Target, a DUF6166 domain-containing protein from Salinirubrum litoreum: MYDENPTHRPPLTGYRGRYAHRHAIVERLPDRTRLSPARSRTLRTHSRGFEWGYAGSGPSQLGLAILLDYTRDEAVALDYYQAFTREVITGLDGTWELSTAEIDTVLRALGVTTPNRVTSRTAQERLDG

Starting binder, a nanobody (VHH), numbered sequentially along its chain: QVQLQESGGGLEQPGGSLRLSCATSGVTGSIGGTGWYRQAPGKQRELVATFFSTGRTYYADFVEGRFTISRDNAKNTVYLQMNGLRPEDTAVYYCHALVPVPGSDGYVDYWGQGTQVTVSS

Folding the sequences together gives this model.
Amino acid sequence: MYDENPTHRPPLTGYRGRYAHRHAIVERLPDRTRLSPARSRTLRTHSRGFEWGYAGSGPSQLGLAILLDYTRDEAVALDYYQAFTREVITGLDGTWELSTAEIDTVLRALGVTTPNRVTSRTAQERLDG
Amino acid sequence: QVQLQESGGGLEQPGGSLRLSCATSGVTGSIGGTGWYRQAPGKQRELVATFFSTGRTYYADFVEGRFTISRDNAKNTVYLQMNGLRPEDTAVYYCHALVPVPGSDGYVDYWGQGTQVTVSS
Repeated sequence: MYDENPTHRPPLTGYRGRYAHRHAIVERLPDRTRLSPARSRTLRTHSRGFEWGYAGSGPSQLGLAILLDYTRDEAVALDYYQAFTREVITGLDGTWELSTAEIDTVLRALGVTTPNRVTSRTAQERLDG
Repeated sequence: QVQLQESGGGLEQPGGSLRLSCATSGVTGSIGGTGWYRQAPGKQRELVATFFSTGRTYYADFVEGRFTISRDNAKNTVYLQMNGLRPEDTAVYYCHALVPVPGSDGYVDYWGQGTQVTVSS
């Protein structure tokens, strides 16, 4: 049987942020690979690095980076990262974890038809028989 | 098997209060979030509030501070305290849970049976 879970991308469950010597570090969970500002900065530059807990350029860069990484969709990330930052990033404090359940819930509430990396089966429970 | 048992709906006057409860069972791992959606006739189902496994909460804008979600971990139950009820809050309220798919970054959505909340004009 074919493995539909290629070695390039472990399953994402969330993100973790912390500071080390005034330097913000954000990691994907569970594998703890670093989420770099580089890709999101190429898409739209707000800041050299990430910040959180307030409204500003550092938080905007983080919101864009997380949405780009989570959705893998530049258009969705650009369209929604400001609202996502306002709803989520401004409320983070110190060291934090943010689950993909939280990201998914907020995106759905903003009206995003969430890109599903694994097809959810719940909508099919109501199939006309 | 995951089950959601909800209660607490009913008929209220504008400005009144109701408390919804949702008990979860049959989950051997963590639940990503538990909360409520609502659906009025002819409208799409919409998020009301969610309590996440991280301890954070999320409320839709229309809640405007009137509702409070909380969790009793010992009972695996979330509560939605609904104050300042308005006729626009009339809907079927569905308990909802996001449960991770093992080995995947996806979720299965589980829904309760729904409980009617009616706020008379």

The site centers on a helical stretch of the target, from Thr100 to Ala109, with acidic Glu102 and basic Arg108 among its small side chains. The binder's CDR2 starts against Glu102 and Thr105 and also reaches Glu87 and the strand at Glu97. Its CDR3 meets the target's Thr100, Ala101 and Arg108, along with the loop at Pro11 and Leu12. All structures and binding effects here come from computation, not measurement.

## Step 1: T54N

In simulations of the complex, the T54N variant is predicted to bind about as favorably as the starting design. The binder's Thr54, in CDR2, hydrogen-bonds to the target's Glu102 and packs against it. Asparagine keeps the bond without the packing, which suggests that a polar donor is enough here. The swap is not kept.

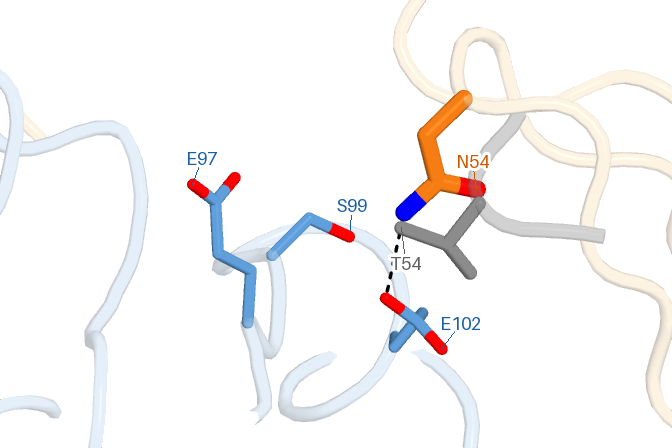
T54N near the target's Glu97, Ser99 and Glu102, with the old side chain gray, the new one orange and target residues blue. Dashes in these pictures mark polar contacts in a single prediction; the text follows the consensus of the predictions, so the two can differ.

## Step 2: P100R

For the P100R variant, the predicted strength of binding grows, and it becomes the current lead. The binder's Pro100, in CDR3, has no steady contact, whereas the longer arginine grazes the target's Pro11, Leu12, Thr13 and Thr100. Meanwhile, binder Asp105 stops packing on target Leu12, and binder Tyr107 loses its hydrogen bonds to target Thr100 and the Ala101 backbone. The contacts alone do not explain the gain.

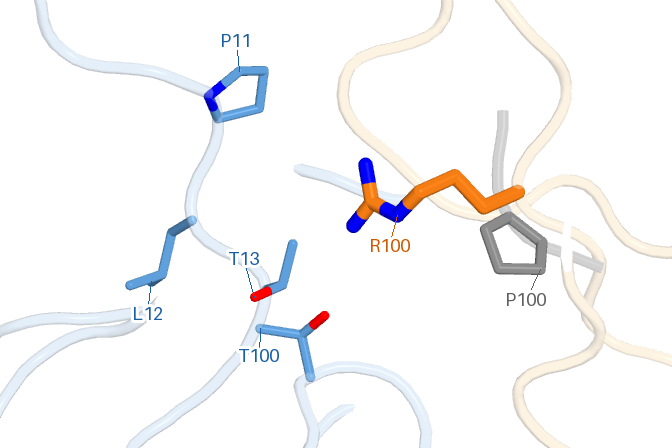
P100R near the target's Pro11, Leu12, Thr13 and Thr100.

## Step 3: Y110W

When Y110W is modeled, the complex is essentially unaffected. This CDR3 ring moves from the target's Arg121 to Thr122. Binder Tyr107 recovers the hydrogen bonds lost in step 2, and binder Asp105 gains one to the target's Leu12 backbone. These additions bring no clear benefit, and Tyr110 stays.

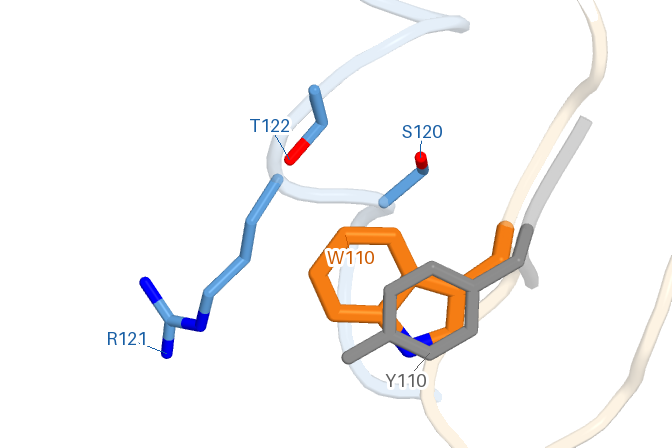
Y110W near the target's Ser120, Arg121 and Thr122.

## Step 4: D109L

Carrying D109L, the binder is impaired in predicted binding relative to the current lead. Its Asp109, in CDR3, forms a salt bridge with the target's Arg108. Leucine cannot, and instead makes backbone hydrogen bonds with target Thr119 and Arg121. Binder Asp105 and Tyr107 pick up target Arg117, while binder Tyr58 leaves target Glu87. The new contacts apparently fail to replace the charge pair, and the swap is dropped.

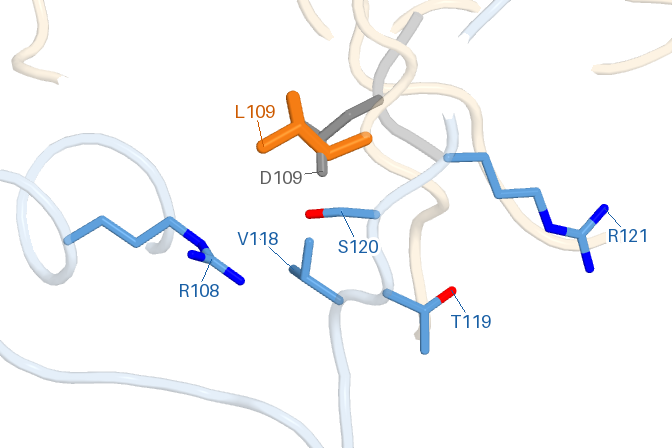
D109L near the target's Arg108 and Val118 through Arg121.

## Step 5: R56E/D105E/Y107R/D109A

The R56E/D105E/Y107R/D109A variant is predicted to bind far less favorably than the current lead, with no reliable placement on the target. In the lead, binder Arg56 pairs with target Glu102, so glutamate would put like charges together. Alanine removes the salt bridge to target Arg108, and arginine replaces the ring resting on target Thr100 and Ala101. The binder's Asp105 only brushes target Pro11. Blame cannot be divided among the swaps, and none is kept.

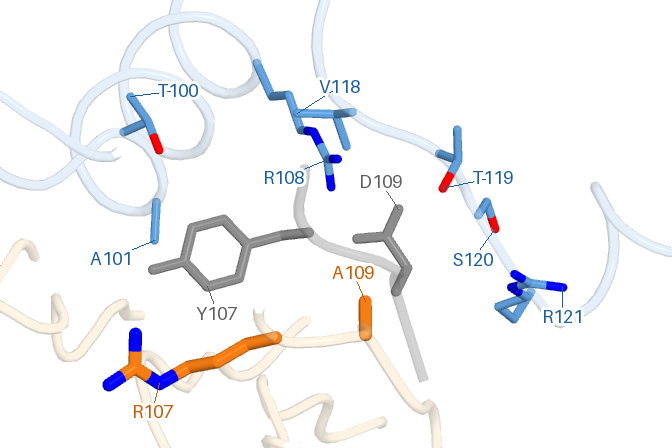
Y107R/D109A laid onto the earlier design's pose, near the target's Thr100, Ala101 and Arg108.

## Step 6: R56G

For R56G, computed binding strength shrinks sharply. The binder's Arg56, in CDR2, both forms the salt bridge with target Glu102 and hydrogen-bonds to the backbone of target Glu97. Glycine has no side chain for either job, and the binder adopts a different pose in which Gly56 merely skims target Glu87. The arginine appears to anchor the binder's orientation, and it stays.

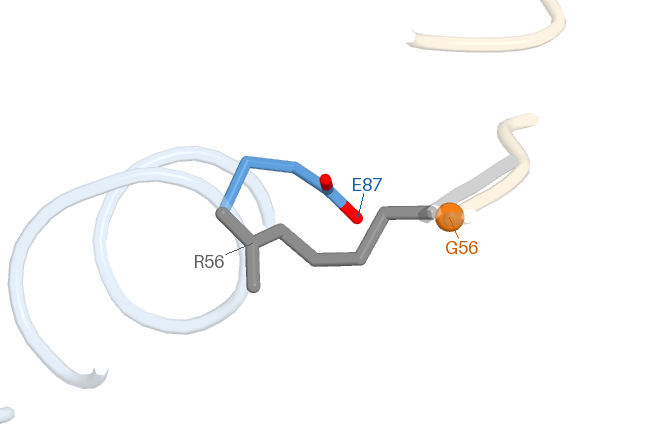
R56G near the target's Glu87, with the old binder laid onto the new pose.

## Step 7: F52H

Modeling F52H leaves the complex about as stable as before. The binder's Phe52, in CDR2, lies against the target's Ala101, Glu102 and Thr105. Histidine still packs on Ala101 and Glu102 and hydrogen-bonds to Thr105. Binder Thr50 now packs on that threonine, and binder Tyr58 trades target Glu87 and Ala109 for Glu102. A compact polar ring seems to fit too, but Phe52 is retained.

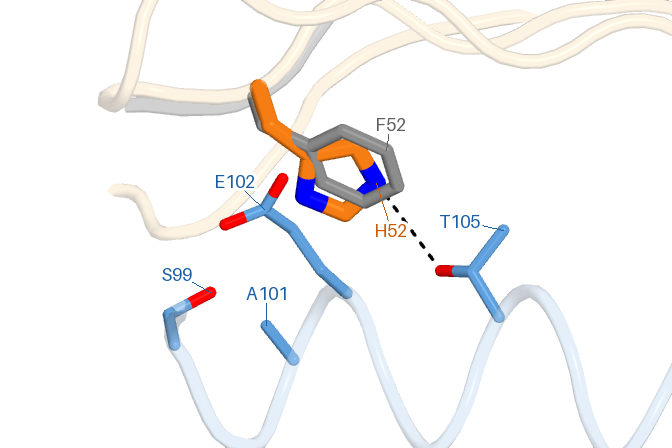
F52H near the target's Ala101, Glu102 and Thr105.

## Step 8: T54S/Y58K/L98D/R100Y

With T54S/Y58K/L98D/R100Y, the binder is severely impaired in predicted binding and finds no dependable pose. Charges replace the binder's Tyr58, which covers target Glu87, Val106 and Ala109, and its Leu98, which rests on target Ala101. Charged groups plausibly suit these largely nonpolar patches poorly. However, the donor to target Glu102 and the arginine near target Thr13 change too, so no cause is isolated. The current lead stands.

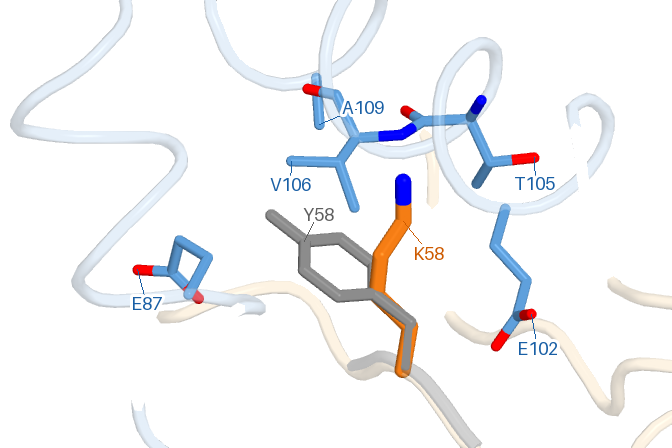
Y58K laid onto the earlier design's pose, near the target's Glu87, Val106 and Ala109.

## Step 9: T54S/G106S/D109E

The T54S/G106S/D109E variant is predicted to bind more favorably and takes over as the current lead. The binder's Glu109 keeps the salt bridge to target Arg108 and, being longer than aspartate, also packs on target Ser120. Binder Ser54 preserves the hydrogen bond to target Glu102. Binder Ser106 has no steady partner, where glycine grazed target Arg117.

Elsewhere, binder Arg56 gains packing on target Leu92 and Glu102, binder Asp105 bonds to the target's Leu12 backbone, and binder Phe52 leaves target Ala101. The gain may come from closer packing around both salt bridges, but belongs to the swaps as a set.

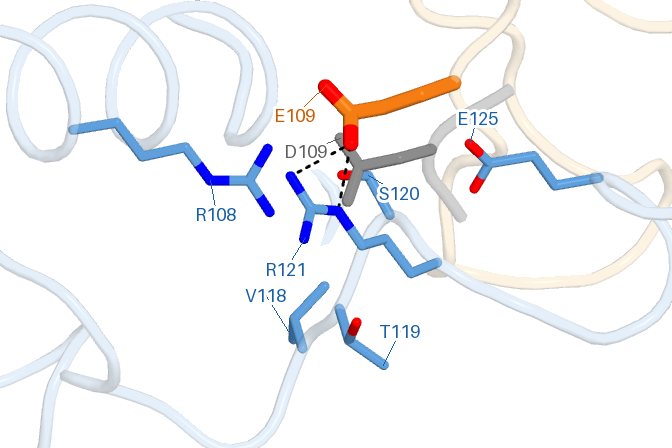
D109E near the target's Arg108, Ser120 and Arg121.

## Step 10: T50S

For the T50S variant, predicted binding strength persists at about the same level. Threonine and serine at this CDR2 position both make only glancing contact with the target's Thr105, so the lost methyl group probably does little. The current lead is unchanged.

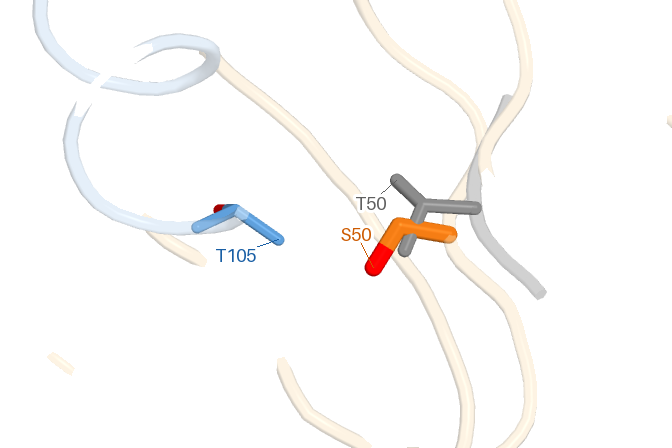
T50S near the target's Thr105.

## Step 11: F52W/Y58F/S106L/V108S

When F52W/Y58F/S106L/V108S is modeled, the complex is strongly destabilized. The binder's new rings keep their partners: Trp52 meets target Glu102 and Thr105, and Phe58 meets target Glu87, Val106 and Ala109. In CDR3, Leu106 gains packing on target Val118, and Ser108 brushes target Val118 and Gln124 instead of Ser120.

However, binder Ser54 loses its hydrogen bond to target Glu102, and binder Arg56 its packing there. Binder Asp105 trades its bond to target Leu12 for packing on Thr13. The bulkier tryptophan may disturb the grip on Glu102, though it is not tested alone. The set is discarded.

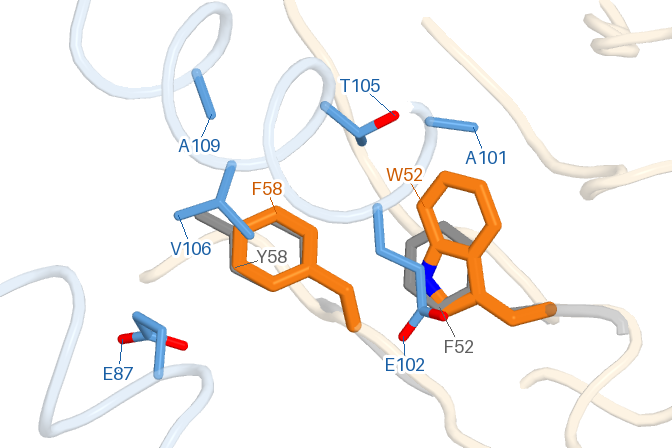
Y58F/F52W near the target's Glu87, Glu102, Thr105, Val106 and Ala109.

## Step 12: G33A/T50S/Y58F/L98Y

Carrying G33A/T50S/Y58F/L98Y, the binder is improved in predicted binding and becomes the current lead. In CDR3, Leu98 packs only on the target's Ala101, whereas tyrosine also covers Asp104 and hydrogen-bonds to Arg108. In CDR1, Ala33 lightly touches target Ala101 and Thr105, where glycine had no steady contact. Binder Ser50 and Phe58 keep their predecessors' contacts.

The binder's framework gains packing, Tyr37 on target Arg108 and Leu47 on target Thr105, and binder Tyr107 reaches target Ser99. In exchange, binder Arg56 stops packing on target Glu102, and binder Asp105 and Tyr107 lose hydrogen bonds to the target backbone at Leu12 and Thr119, respectively. Tyr98 is a plausible contributor, but its share is not isolated.

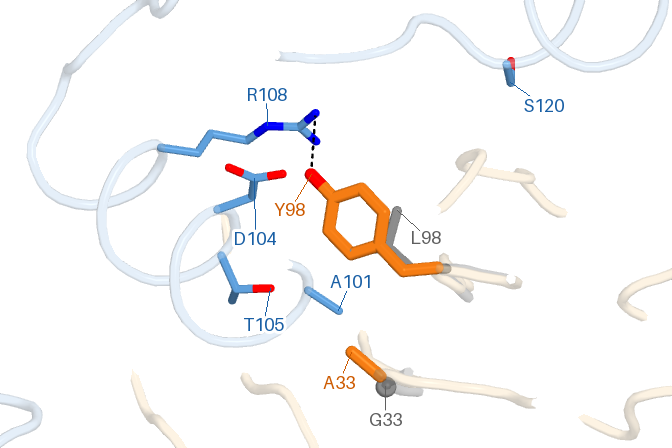
L98Y/G33A near the target's Ala101, Asp104, Thr105 and Arg108.

## Step 13: A33G/F52Y/Y98S/D105A

The A33G/F52Y/Y98S/D105A variant is computed to bind far less favorably than the current lead, with no trustworthy pose. Serine removes the ring that spans the target's Ala101, Asp104 and Arg108. Glycine and alanine trim the side chains near target Ala101 and Pro11, while tyrosine adds a hydroxyl beside target Glu102 and Thr105. Lost helix coverage could explain the result, but the effects cannot be separated. None of the swaps is kept.

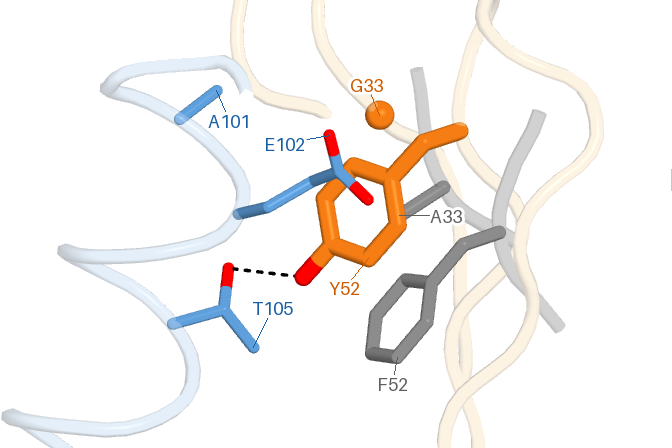
F52Y/A33G near the target's Ala101, Glu102 and Thr105.

## Step 14: A33L/R56K/Y110N

For A33L/R56K/Y110N, expected binding strength drops steeply, and the binder has no well-defined placement. Leucine may crowd the target's Ala101 and Thr105, which alanine already touches. Lysine keeps the positive charge but lacks arginine's broad guanidinium group, which may be needed to engage target Glu102 and the Glu97 backbone together. The binder's Tyr110 only grazes target Ser120. These explanations remain tentative, and the current lead stays.

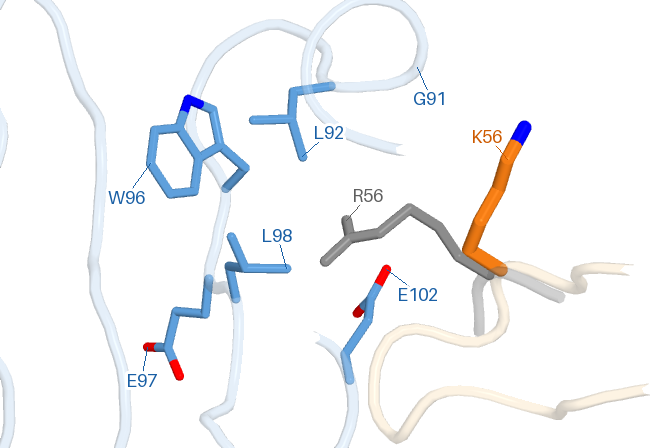
R56K laid onto the earlier design's pose, near the target's Leu92, Glu97 and Glu102.

## Step 15: F52Y/R100K/V108T

Modeled with F52Y/R100K/V108T, the complex is greatly destabilized. The binder's Tyr52 packs on target Glu102 and Thr105 as phenylalanine does. Binder Lys100 only skims target Thr13, where arginine packs, and binder Thr108 shifts from target Ser120 to Arg121. Hydrogen bonds vanish between binder Ser54 and target Glu102, and between binder Tyr98 and target Arg108. Even conservative swaps seem able to unsettle neighboring contacts, and the set is dropped.

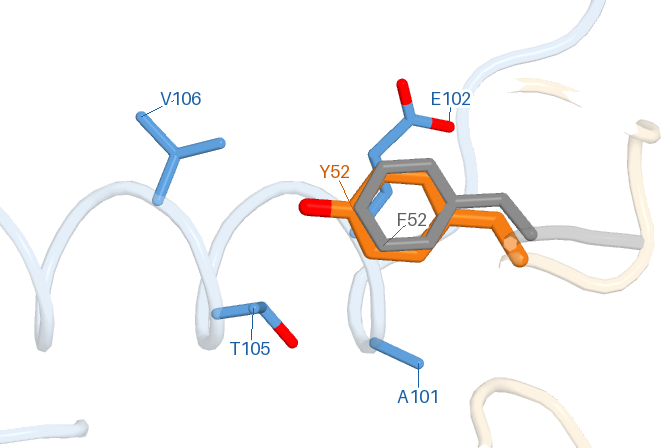
F52Y near the target's Ala101, Glu102, Thr105 and Val106.

## Step 16: R56S

Relative to the current lead, the binder carrying R56S is heavily impaired in predicted binding. Short, neutral serine only brushes the target's Glu102, giving up the salt bridge, the bond to the Glu97 backbone and the packing on Leu92. Binder Tyr98 also loses its hydrogen bond to target Arg108. As in step 6, arginine's reach and charge appear to matter, and it stays.

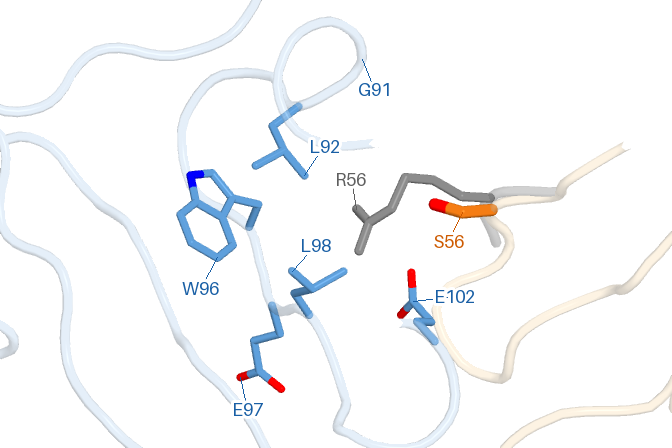
R56S near the target's Leu92, Glu97 and Glu102.

## Step 17: F52M/S54T/S106Y

In simulations, the F52M/S54T/S106Y variant is predicted to bind much less favorably than the current lead. The binder's Met52 still packs on target Glu102 and Thr105, and its Thr54 still hydrogen-bonds to Glu102. Binder Tyr106 brushes target Pro11, Arg117 and Thr119, where serine had no steady contact, and binder Arg56 comes off target Leu92. These modest changes do not account for so large a loss. The swaps are not kept.

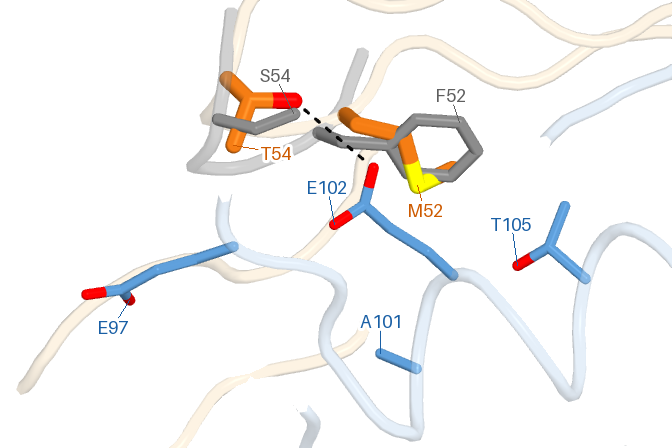
F52M/S54T near the target's Glu97, Ala101, Glu102 and Thr105.

## The resulting design

The best design is the one from step 12, carrying G33A/T50S/T54S/Y58F/L98Y/P100R/G106S/D109E. It is predicted to bind far better than the start, with a confidently modeled interface.

Its sequence: QVQLQESGGGLEQPGGSLRLSCATSGVTGSIGATGWYRQAPGKQRELVASFFSSGRTFYADFVEGRFTISRDNAKNTVYLQMNGLRPEDTAVYYCHAYVRVPGSDSYVEYWGQGTQVTVSS

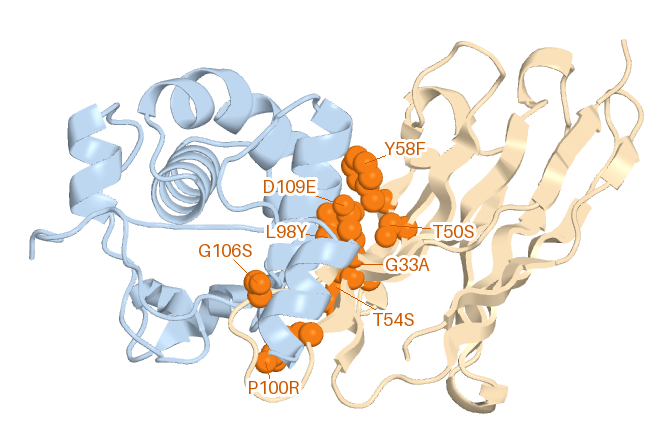
The whole final complex, with the target pale blue, the binder pale orange and side chains that differ from the start as orange spheres.

## What this target wants

The predictions favor a binder that answers the charges at the target's Glu102 and Arg108. Glu102 takes arginine at binder position 56, supported by a small hydrogen-bond donor such as serine at 54. Arg108 takes an acid at binder position 109, glutamate in the best design, with hydrogen bonds from binder Tyr98 and framework Tyr37.

Around these pairs, the models favor rings over the helix: phenylalanine or histidine at binder position 52, phenylalanine or tyrosine at 58, and tyrosine at 98 and 107. Small residues fit at binder positions 33 and 50, and arginine is preferred to proline at 100, near the target's Thr13. Tryptophan at binder position 110 offers no clear advantage over tyrosine.

The clearest things to avoid are shrinking the binder's Arg56 and removing the acid at 109, since each weakens predicted binding on its own. Tyrosine, tryptophan or methionine at 52, bulk at 33 or 106, and charges at 58 or 98 occur only in combinations that fare poorly, so they call for caution without being individually ruled out.